Engineer: The target is an HTH arsR-type domain-containing protein from Corynebacterium.

Target sequence: MDSSPSNADNTPDGQCCSLSSGPLSQSDSLRFSQQFKVLADPARLRLLSILCDEGCGPMSVTQLTELSGLSQPTVSHHLGKLRESGLLIKQQSGRTVTHRVQKEAFSTLRQLLSFD

Starting minibinder sequence: GLSEAEIRQIVVDTIEEYGIDPENEDALGHLVYVRAYRRIAEKEGLPLSDKRVFDIFWEQEDMIEAAFKEIAAEKKAEYEAELNQ

Folding the sequences together gives this model.
Amino acid sequence: MDSSPSNADNTPDGQCCSLSSGPLSQSDSLRFSQQFKVLADPARLRLLSILCDEGCGPMSVTQLTELSGLSQPTVSHHLGKLRESGLLIKQQSGRTVTHRVQKEAFSTLRQLLSFD
Amino acid sequence: GLSEAEIRQIVVDTIEEYGIDPENEDALGHLVYVRAYRRIAEKEGLPLSDKRVFDIFWEQEDMIEAAFKEIAAEKKAEYEAELNQ
């Protein structure tokens, strides 16, 4: 009995969603709750949508500031919260800092919200 | 740019001014970033719109974030201890 990824389509009859290992553990529910709390902010959703429109990044803070109309420290704060939750990846190339979407983290959240 | 001591003082002042709890931590972190950015501009004698202010802020962003997380954790622990009395 294992939690093999190859068992993703092994949903028992009557199960509503694709979670294959039963109810979330307390630690997993806390982790996902924190990610959803971070996403539950209009400015952060707006910044994510800008990133998505630009191929999920990488994008500089300057580009995000120009496109969002928010101030630079405000954008930096929101990007920091998204990074801290594991939803964005910060990349530094010389003096340029960019952010891109952590697609695997969103794939996990999508699975949690998948209802069949 | 700001010294480590200057950054820590901004964080301490902000948290002490408003108090910290789980519901306001996001807002306080945001305010710390705004205040640090403004302090950098003031110290450098530059307008807030000058790219050099942004570059300095971004170079120091990890230090600002670390200071906030550390001090916020300390202050939240004090808040929790007070609730248990």
């Amino acid at each position: 009995m294992d939690s093999s990824p190859s068992n993703a389509d092994n949903t028992p009859d009557g199960q509503c969603c694709s979670l294959s290992s039963g109810p979330l553990s307390q630690s997993d529910s806390l982790r996902f709750s924190q990610q959803f709390k971070v996403l539950a902010d209009p400015a952060r959703l707006r910044l994510l949508s800008i990133l998505c429109d630009e191929g999920c990044g990488p994008m500089s803070v300057t580009q995000l500031t120009e496109l969002s109309g928010l101030s630079q420290p405000t954008v930096s704060h929101h990007l920091g919260k998204l990074r801290e939750s594991g939803l964005l990846i910060k990349q530094q190339s010389g003096r340029t800092v960019t952010h891109r979407v952590q697609k695997e983290a969103f794939s996990t959240l999508r699975q949690l919200l998948s209802f069949d | 740019g700001l010294s480590e001591a200057e950054i820590r003082q901004i964080v301490v002042d902000t948290i002490e001014e408003y108090g910290i709890d789980p519901e306001n931590e996001d807002a306080l972190g945001h305010l710390v970033y705004v205040r640090a950015y403004r302090r950098i501009a003031e110290k450098e004698g530059l307008p807030l719109s000058d790219k050099r202010v942004f570059d300095i802020f971004w170079e120091q962003e990890d230090m600002i974030e670390a200071a906030f997380k550390e001090i916020a954790a300390e202050k939240k622990a004090e808040y929790e201890a007070e609730l248990n009395q």

Analyst: None of these binders has been made or assayed, so every structure and every effect on binding is a prediction.

Engineer: What does F54Q, in the binder's third helix, do?

Analyst: Predicted affinity increases sharply, and this variant becomes the baseline. The starting design cannot be placed reliably on the target, whereas Gln54 rests against target Gln72 and hydrogen-bonds to it. An amide probably suits this polar neighbour better than a phenyl ring.

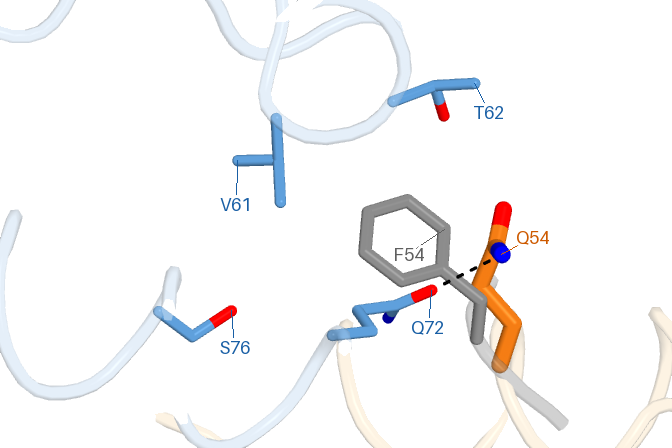
F54Q beside target Val61, Thr62, Gln72 and Ser76, with the old side chain gray, the new one orange and target residues blue. These views use one predicted model apiece and draw its polar contacts as dashes; the text goes by what most predictions agree on, which may be fewer bonds.

Engineer: How about E61D, further along that helix?

Analyst: The modelled interface deteriorates badly, so Glu61 stays. It only grazes target Ser76 and Arg83, yet with aspartate the binder has no dependable docking position. The charge is unchanged, so shorter reach or aspartate's lower helix propensity may matter. Such light contacts do not explain the size of the loss.

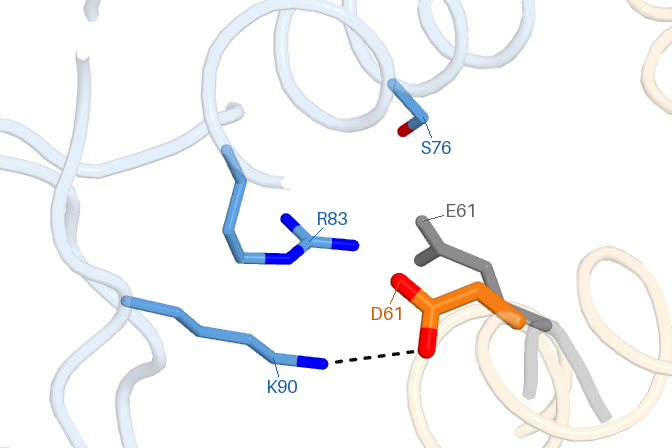
E61D with target Ser76, Arg83 and Lys90.

Engineer: And D62L, next door?

Analyst: It is expected to reduce affinity and is dropped. Binder Asp62 forms a salt bridge with target Lys90, while leucine finds no lasting partner. Binder His30 also loses its backbone hydrogen bond with target His77, and binder Lys69 comes away from target Glu84. The charge pair may help hold the wider interface in register.

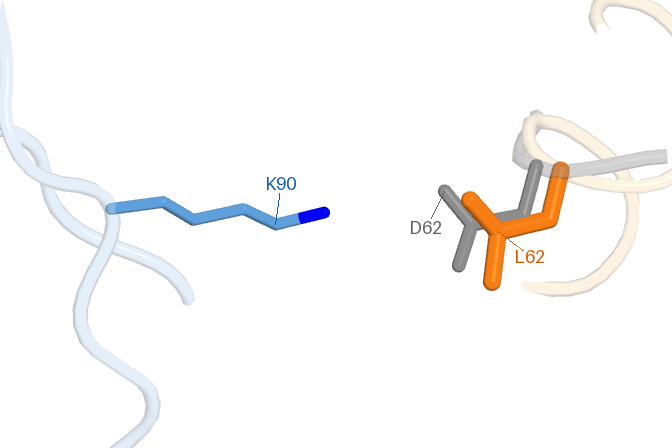
D62L shown with target Lys90.

Engineer: What happens with V34Q, in the second helix?

Analyst: It underperforms severely in silico, and valine remains. Binder Val34 lies against target Pro73, but the glutamine variant has no convincing placement. The nonpolar proline ring plausibly prefers a compact hydrocarbon neighbour to a longer, polar one.

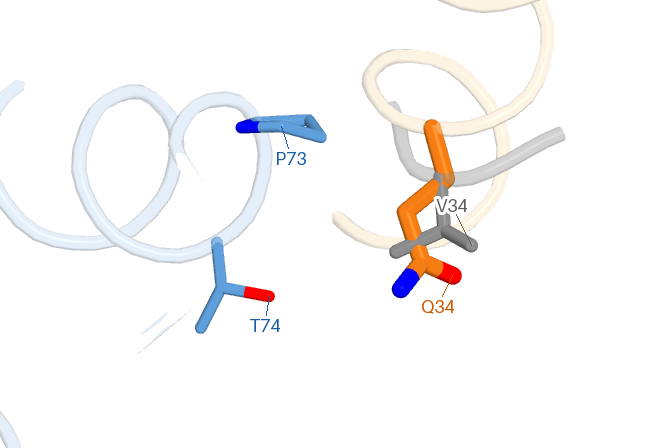
V34Q near target Pro73 and Thr74.

Engineer: How does Y37F fare, a turn further on?

Analyst: Predicted affinity decreases, so the baseline keeps Tyr37. Either ring sits against target Gln72 and Pro73. Elsewhere, binder Trp58 gains contact with target Ser76 and binder Glu61 pairs with target Lys90, but binder Phe57 leaves target Pro73. Removing the hydroxyl may shift the packing unfavourably, though it has no evident hydrogen bond to the target.

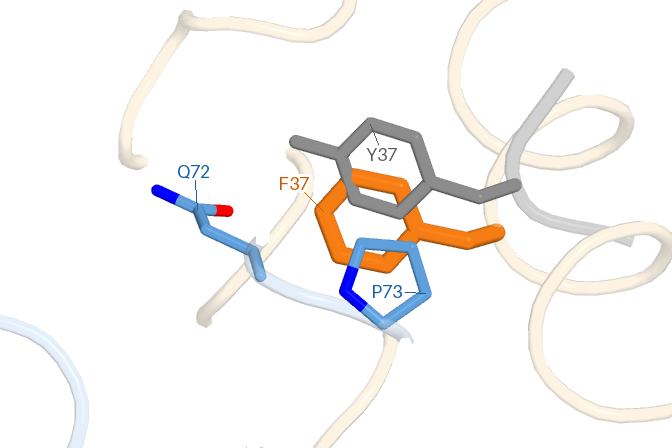
Y37F alongside target Gln72 and Pro73.

Engineer: What about D26S, near the start of the second helix?

Analyst: This mutation is expected to reduce affinity greatly and is set aside. Binder Asp26 makes a salt bridge with target Arg44 and hydrogen bonds with target His77, including through backbone, although it lies near the like charge of target Asp41. With serine, the binding mode becomes uncertain. The carboxylate's attractions apparently outweigh that repulsion.

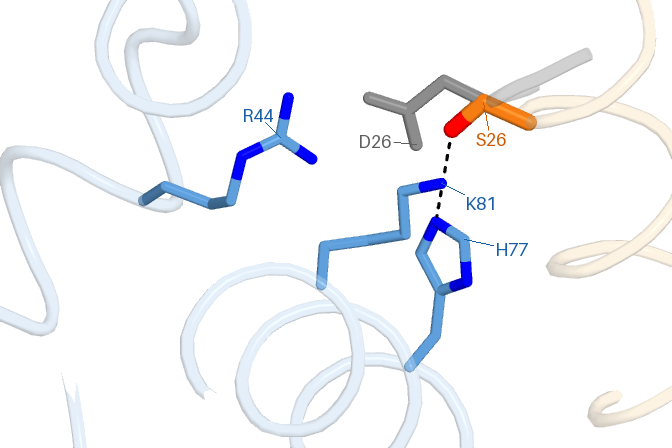
D26S with target Arg44, His77 and Lys81.

Engineer: And D26W at the same position?

Analyst: Predicted affinity decreases steeply, leaving Asp26 in place. Tryptophan cannot reproduce the salt bridge to target Arg44, and no reliable complex emerges. With both a small polar residue and a large aromatic one faring poorly, the site seems to need the negative charge.

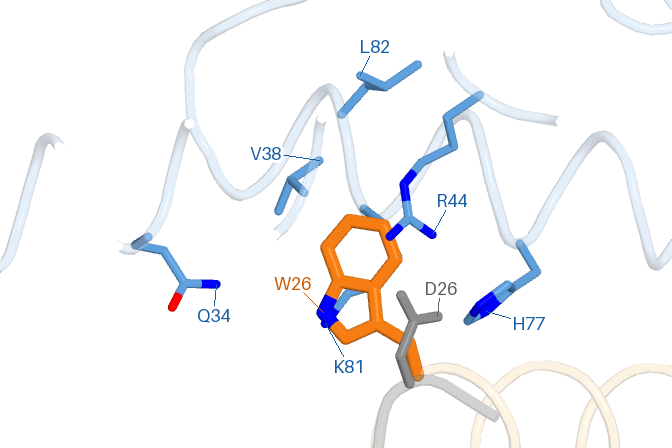
The D26W variant laid onto the earlier design's pose, with target Gln34, Val38, Arg44, His77, Lys81 and Leu82.

Engineer: What does W58L do in the third helix?

Analyst: The modelled interface improves, making F54Q/W58L the baseline. Leucine touches target Val61 and Gln72 just as tryptophan does, and binder Glu61 gains a salt bridge with target Lys90. A smaller hydrophobic side chain may preserve the useful packing while letting the helix settle more comfortably.

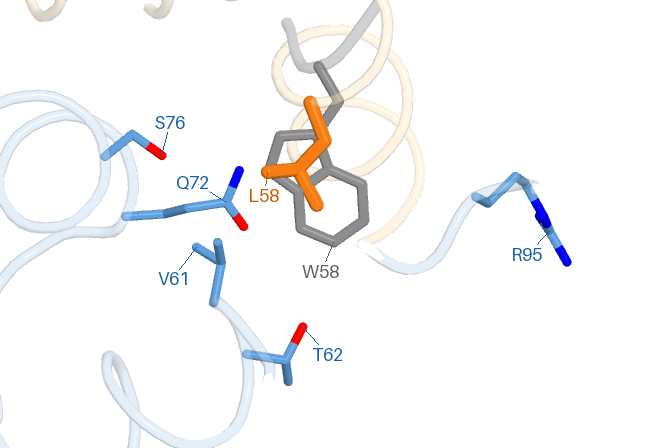
W58L among target Val61, Thr62, Gln72, Ser76 and Arg95.

Engineer: How does the round with E65S go, further down that helix?

Analyst: It outperforms the baseline in silico and is carried forward, giving F54Q/W58L/E65S. Binder Glu65 pairs with target Arg83 but also sits near the negative target Glu84, which serine merely brushes. The Arg83 pairing goes, as do binder Glu61's hydrogen bond to target Ser76 and salt bridge to target Lys90. Relief of charge repulsion may more than repay those losses.

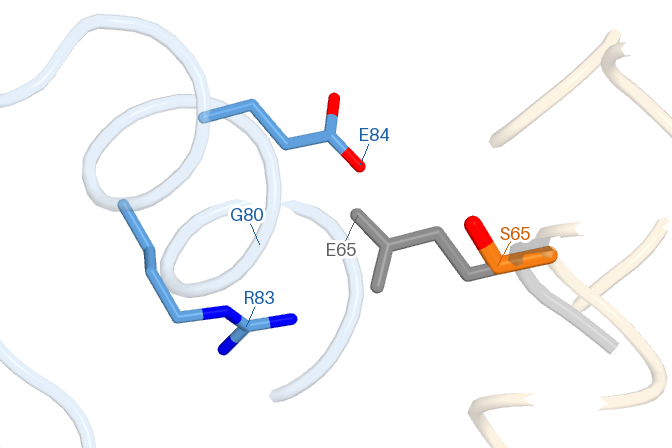
E65S beside target Gly80, Arg83 and Glu84.

Engineer: What about V34W, back in the second helix?

Analyst: The modelled interface deteriorates markedly, so Val34 is retained. In this baseline, valine only skims target Pro73 and Thr74. Tryptophan presses against target Ser71 and Pro73 and hydrogen-bonds to Thr74, but binder Tyr37 loses its contact with target Gln72. Together with V34Q, this suggests the position suits a small side chain, even when a larger one adds contacts.

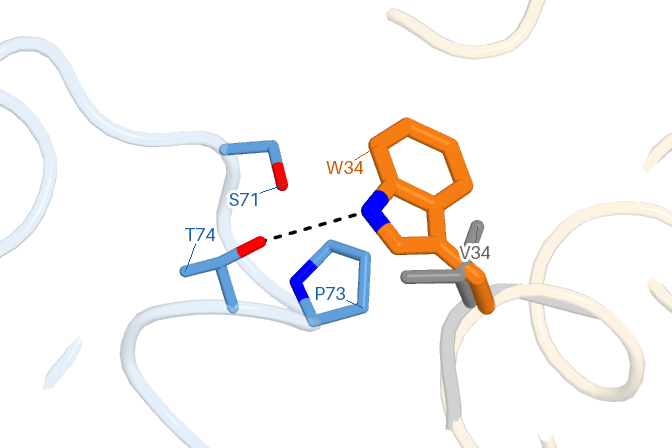
V34W with target Ser71, Pro73 and Thr74.

Engineer: And E17Q, in the first helix?

Analyst: Predicted affinity is essentially unchanged, and so the baseline stands. Neither glutamate nor glutamine makes a persistent contact with the target, which probably explains why the charge matters little here.

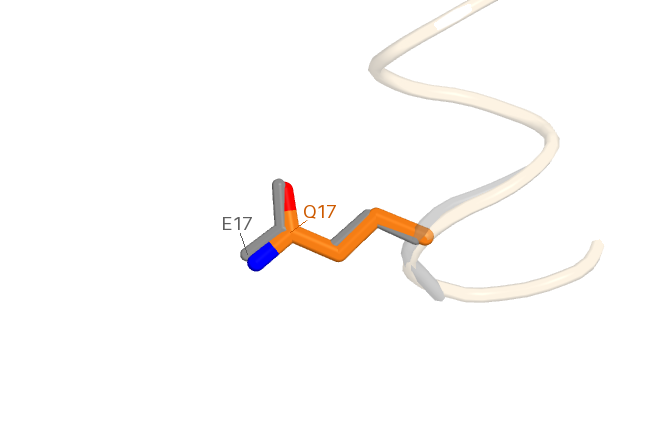
E17Q, with no target residue close enough to draw.

Engineer: What comes of F57L, in the third helix?

Analyst: It underperforms by a wide margin in silico and is not kept. Both side chains contact target Pro73. With leucine, binder Glu61 regains its salt bridge to target Lys90, but binder Lys69 loses its own to target Glu84, and binder Asp26 approaches the negative target Asp41. The broad aromatic ring may set the binder's orientation in a way leucine cannot.

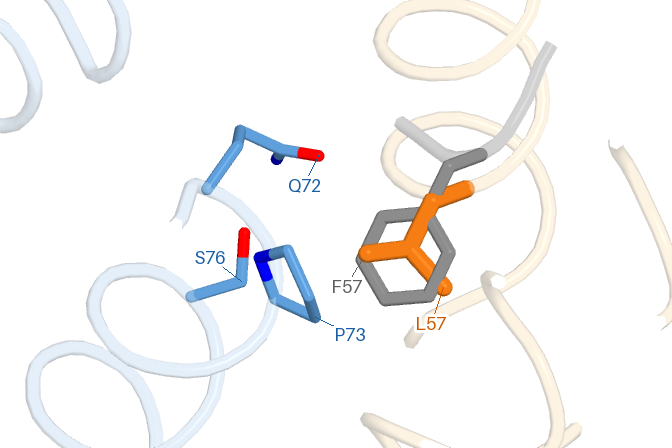
F57L near target Gln72, Pro73 and Ser76.

Engineer: How about H30L, in the second helix?

Analyst: It is expected to reduce affinity substantially, so histidine stays. Binder His30 nestles against target Thr74 and His77, with a hydrogen bond to the former and a backbone hydrogen bond with the latter. The leucine variant cannot be docked with confidence, perhaps because its side chain offers these polar residues no bonding partner.

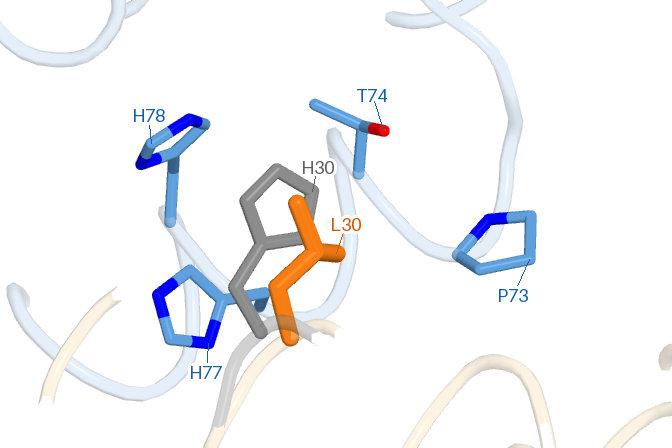
H30L among target Pro73, Thr74, His77 and His78.

Engineer: What does H30Y give?

Analyst: A large decrease in predicted affinity, and the baseline holds. Tyrosine preserves the packing against target Thr74 and His77, and binder Val34 settles onto target Pro73, but histidine's hydrogen bonds are gone. An aromatic ring alone seems insufficient, and the hydroxyl presumably lies too far out to substitute.

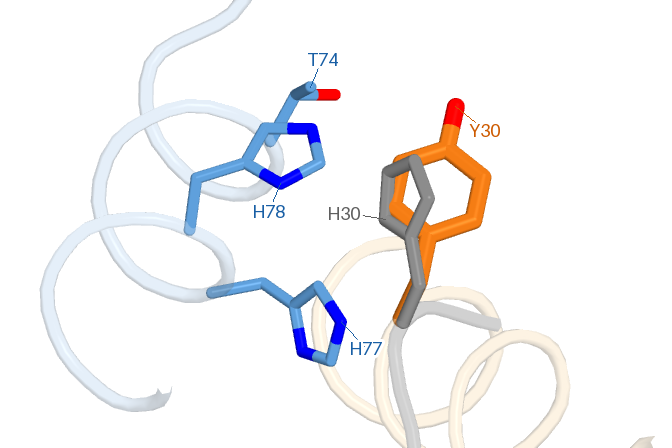
H30Y with target Thr74, His77 and His78.

Engineer: And H30S?

Analyst: The modelled interface deteriorates sharply, and His30 is kept. Serine touches target His77 but loses the Thr74 packing and the hydrogen bonds. Binder Val34 gains packing against target Pro73, while binder Asp26 nears the like charge of target Asp41. All three replacements point to a need for histidine's particular combination of shape and hydrogen-bonding geometry.

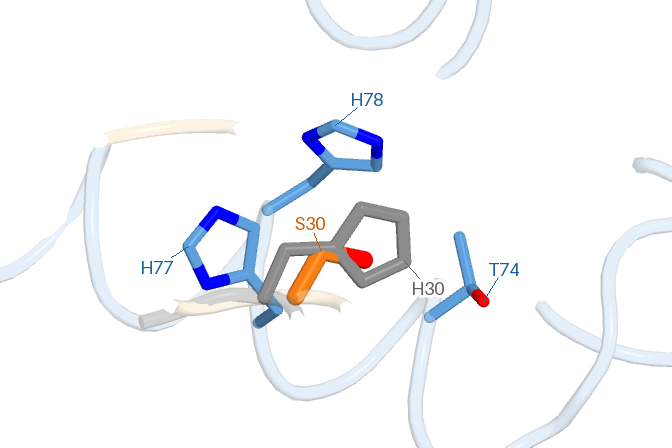
H30S beside target Thr74, His77 and His78.

Engineer: What happens with G29H, one residue earlier?

Analyst: It underperforms in silico, so Gly29 remains. Glycine makes only glancing contact with target His77, whereas histidine leans against it. Binder Asp26 gains a salt bridge with target Lys81 but loses its backbone hydrogen bond with target His77. The added bulk may prevent the close approach that bond requires.

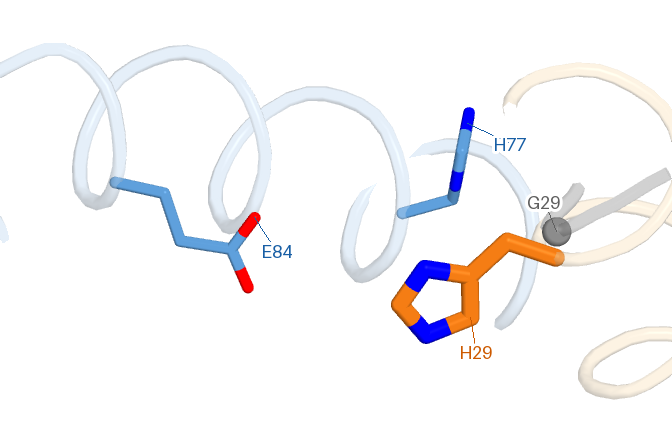
G29H near target His77 and Glu84.

Engineer: Which design ranks highest overall?

Analyst: F54Q/W58L/E65S, which far outperforms the start in silico and has a confidently predicted interface.

Its sequence is: GLSEAEIRQIVVDTIEEYGIDPENEDALGHLVYVRAYRRIAEKEGLPLSDKRVQDIFLEQEDMISAAFKEIAAEKKAEYEAELNQ

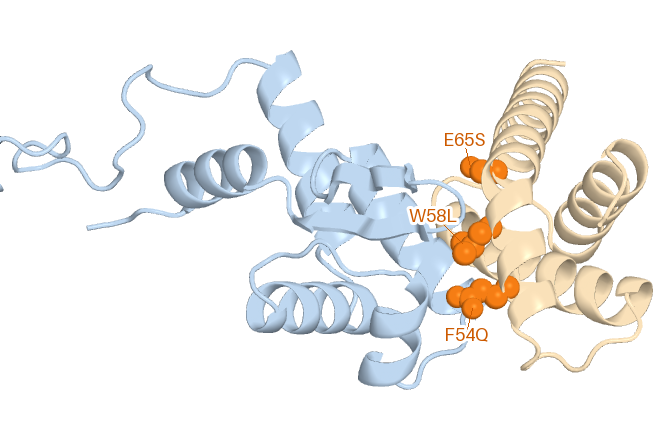
The whole final complex, with the target pale blue, the binder pale orange and the F54Q/W58L/E65S side chains as orange spheres.

Engineer: So what does this target want from a binder?

Analyst: On the binder's second helix, the predictions favour Asp26 for target Arg44 and His77, and His30 for hydrogen bonding with target Thr74 and His77. They also favour aromatic rings around target Pro73, supplied by binder Tyr33, Tyr37 and Phe57, although no mutation probes Tyr33.

Along the third helix, they favour polar Gln54 against target Gln72, moderately sized hydrophobic Leu58 against target Val61, and complementary charges, with binder Asp62 facing target Lys90 and binder Lys69 facing target Glu84. Small, neutral serine is preferred to glutamate at binder position 65, beside that same target acid.

The predictions argue against adding bulk at binder positions 29 and 34, shortening Glu61, removing the Tyr37 hydroxyl or the Phe57 ring, and giving up the polar interactions of Asp26, His30 or Asp62. Extra contacts tend not to help in these models when they come at the cost of the central ones.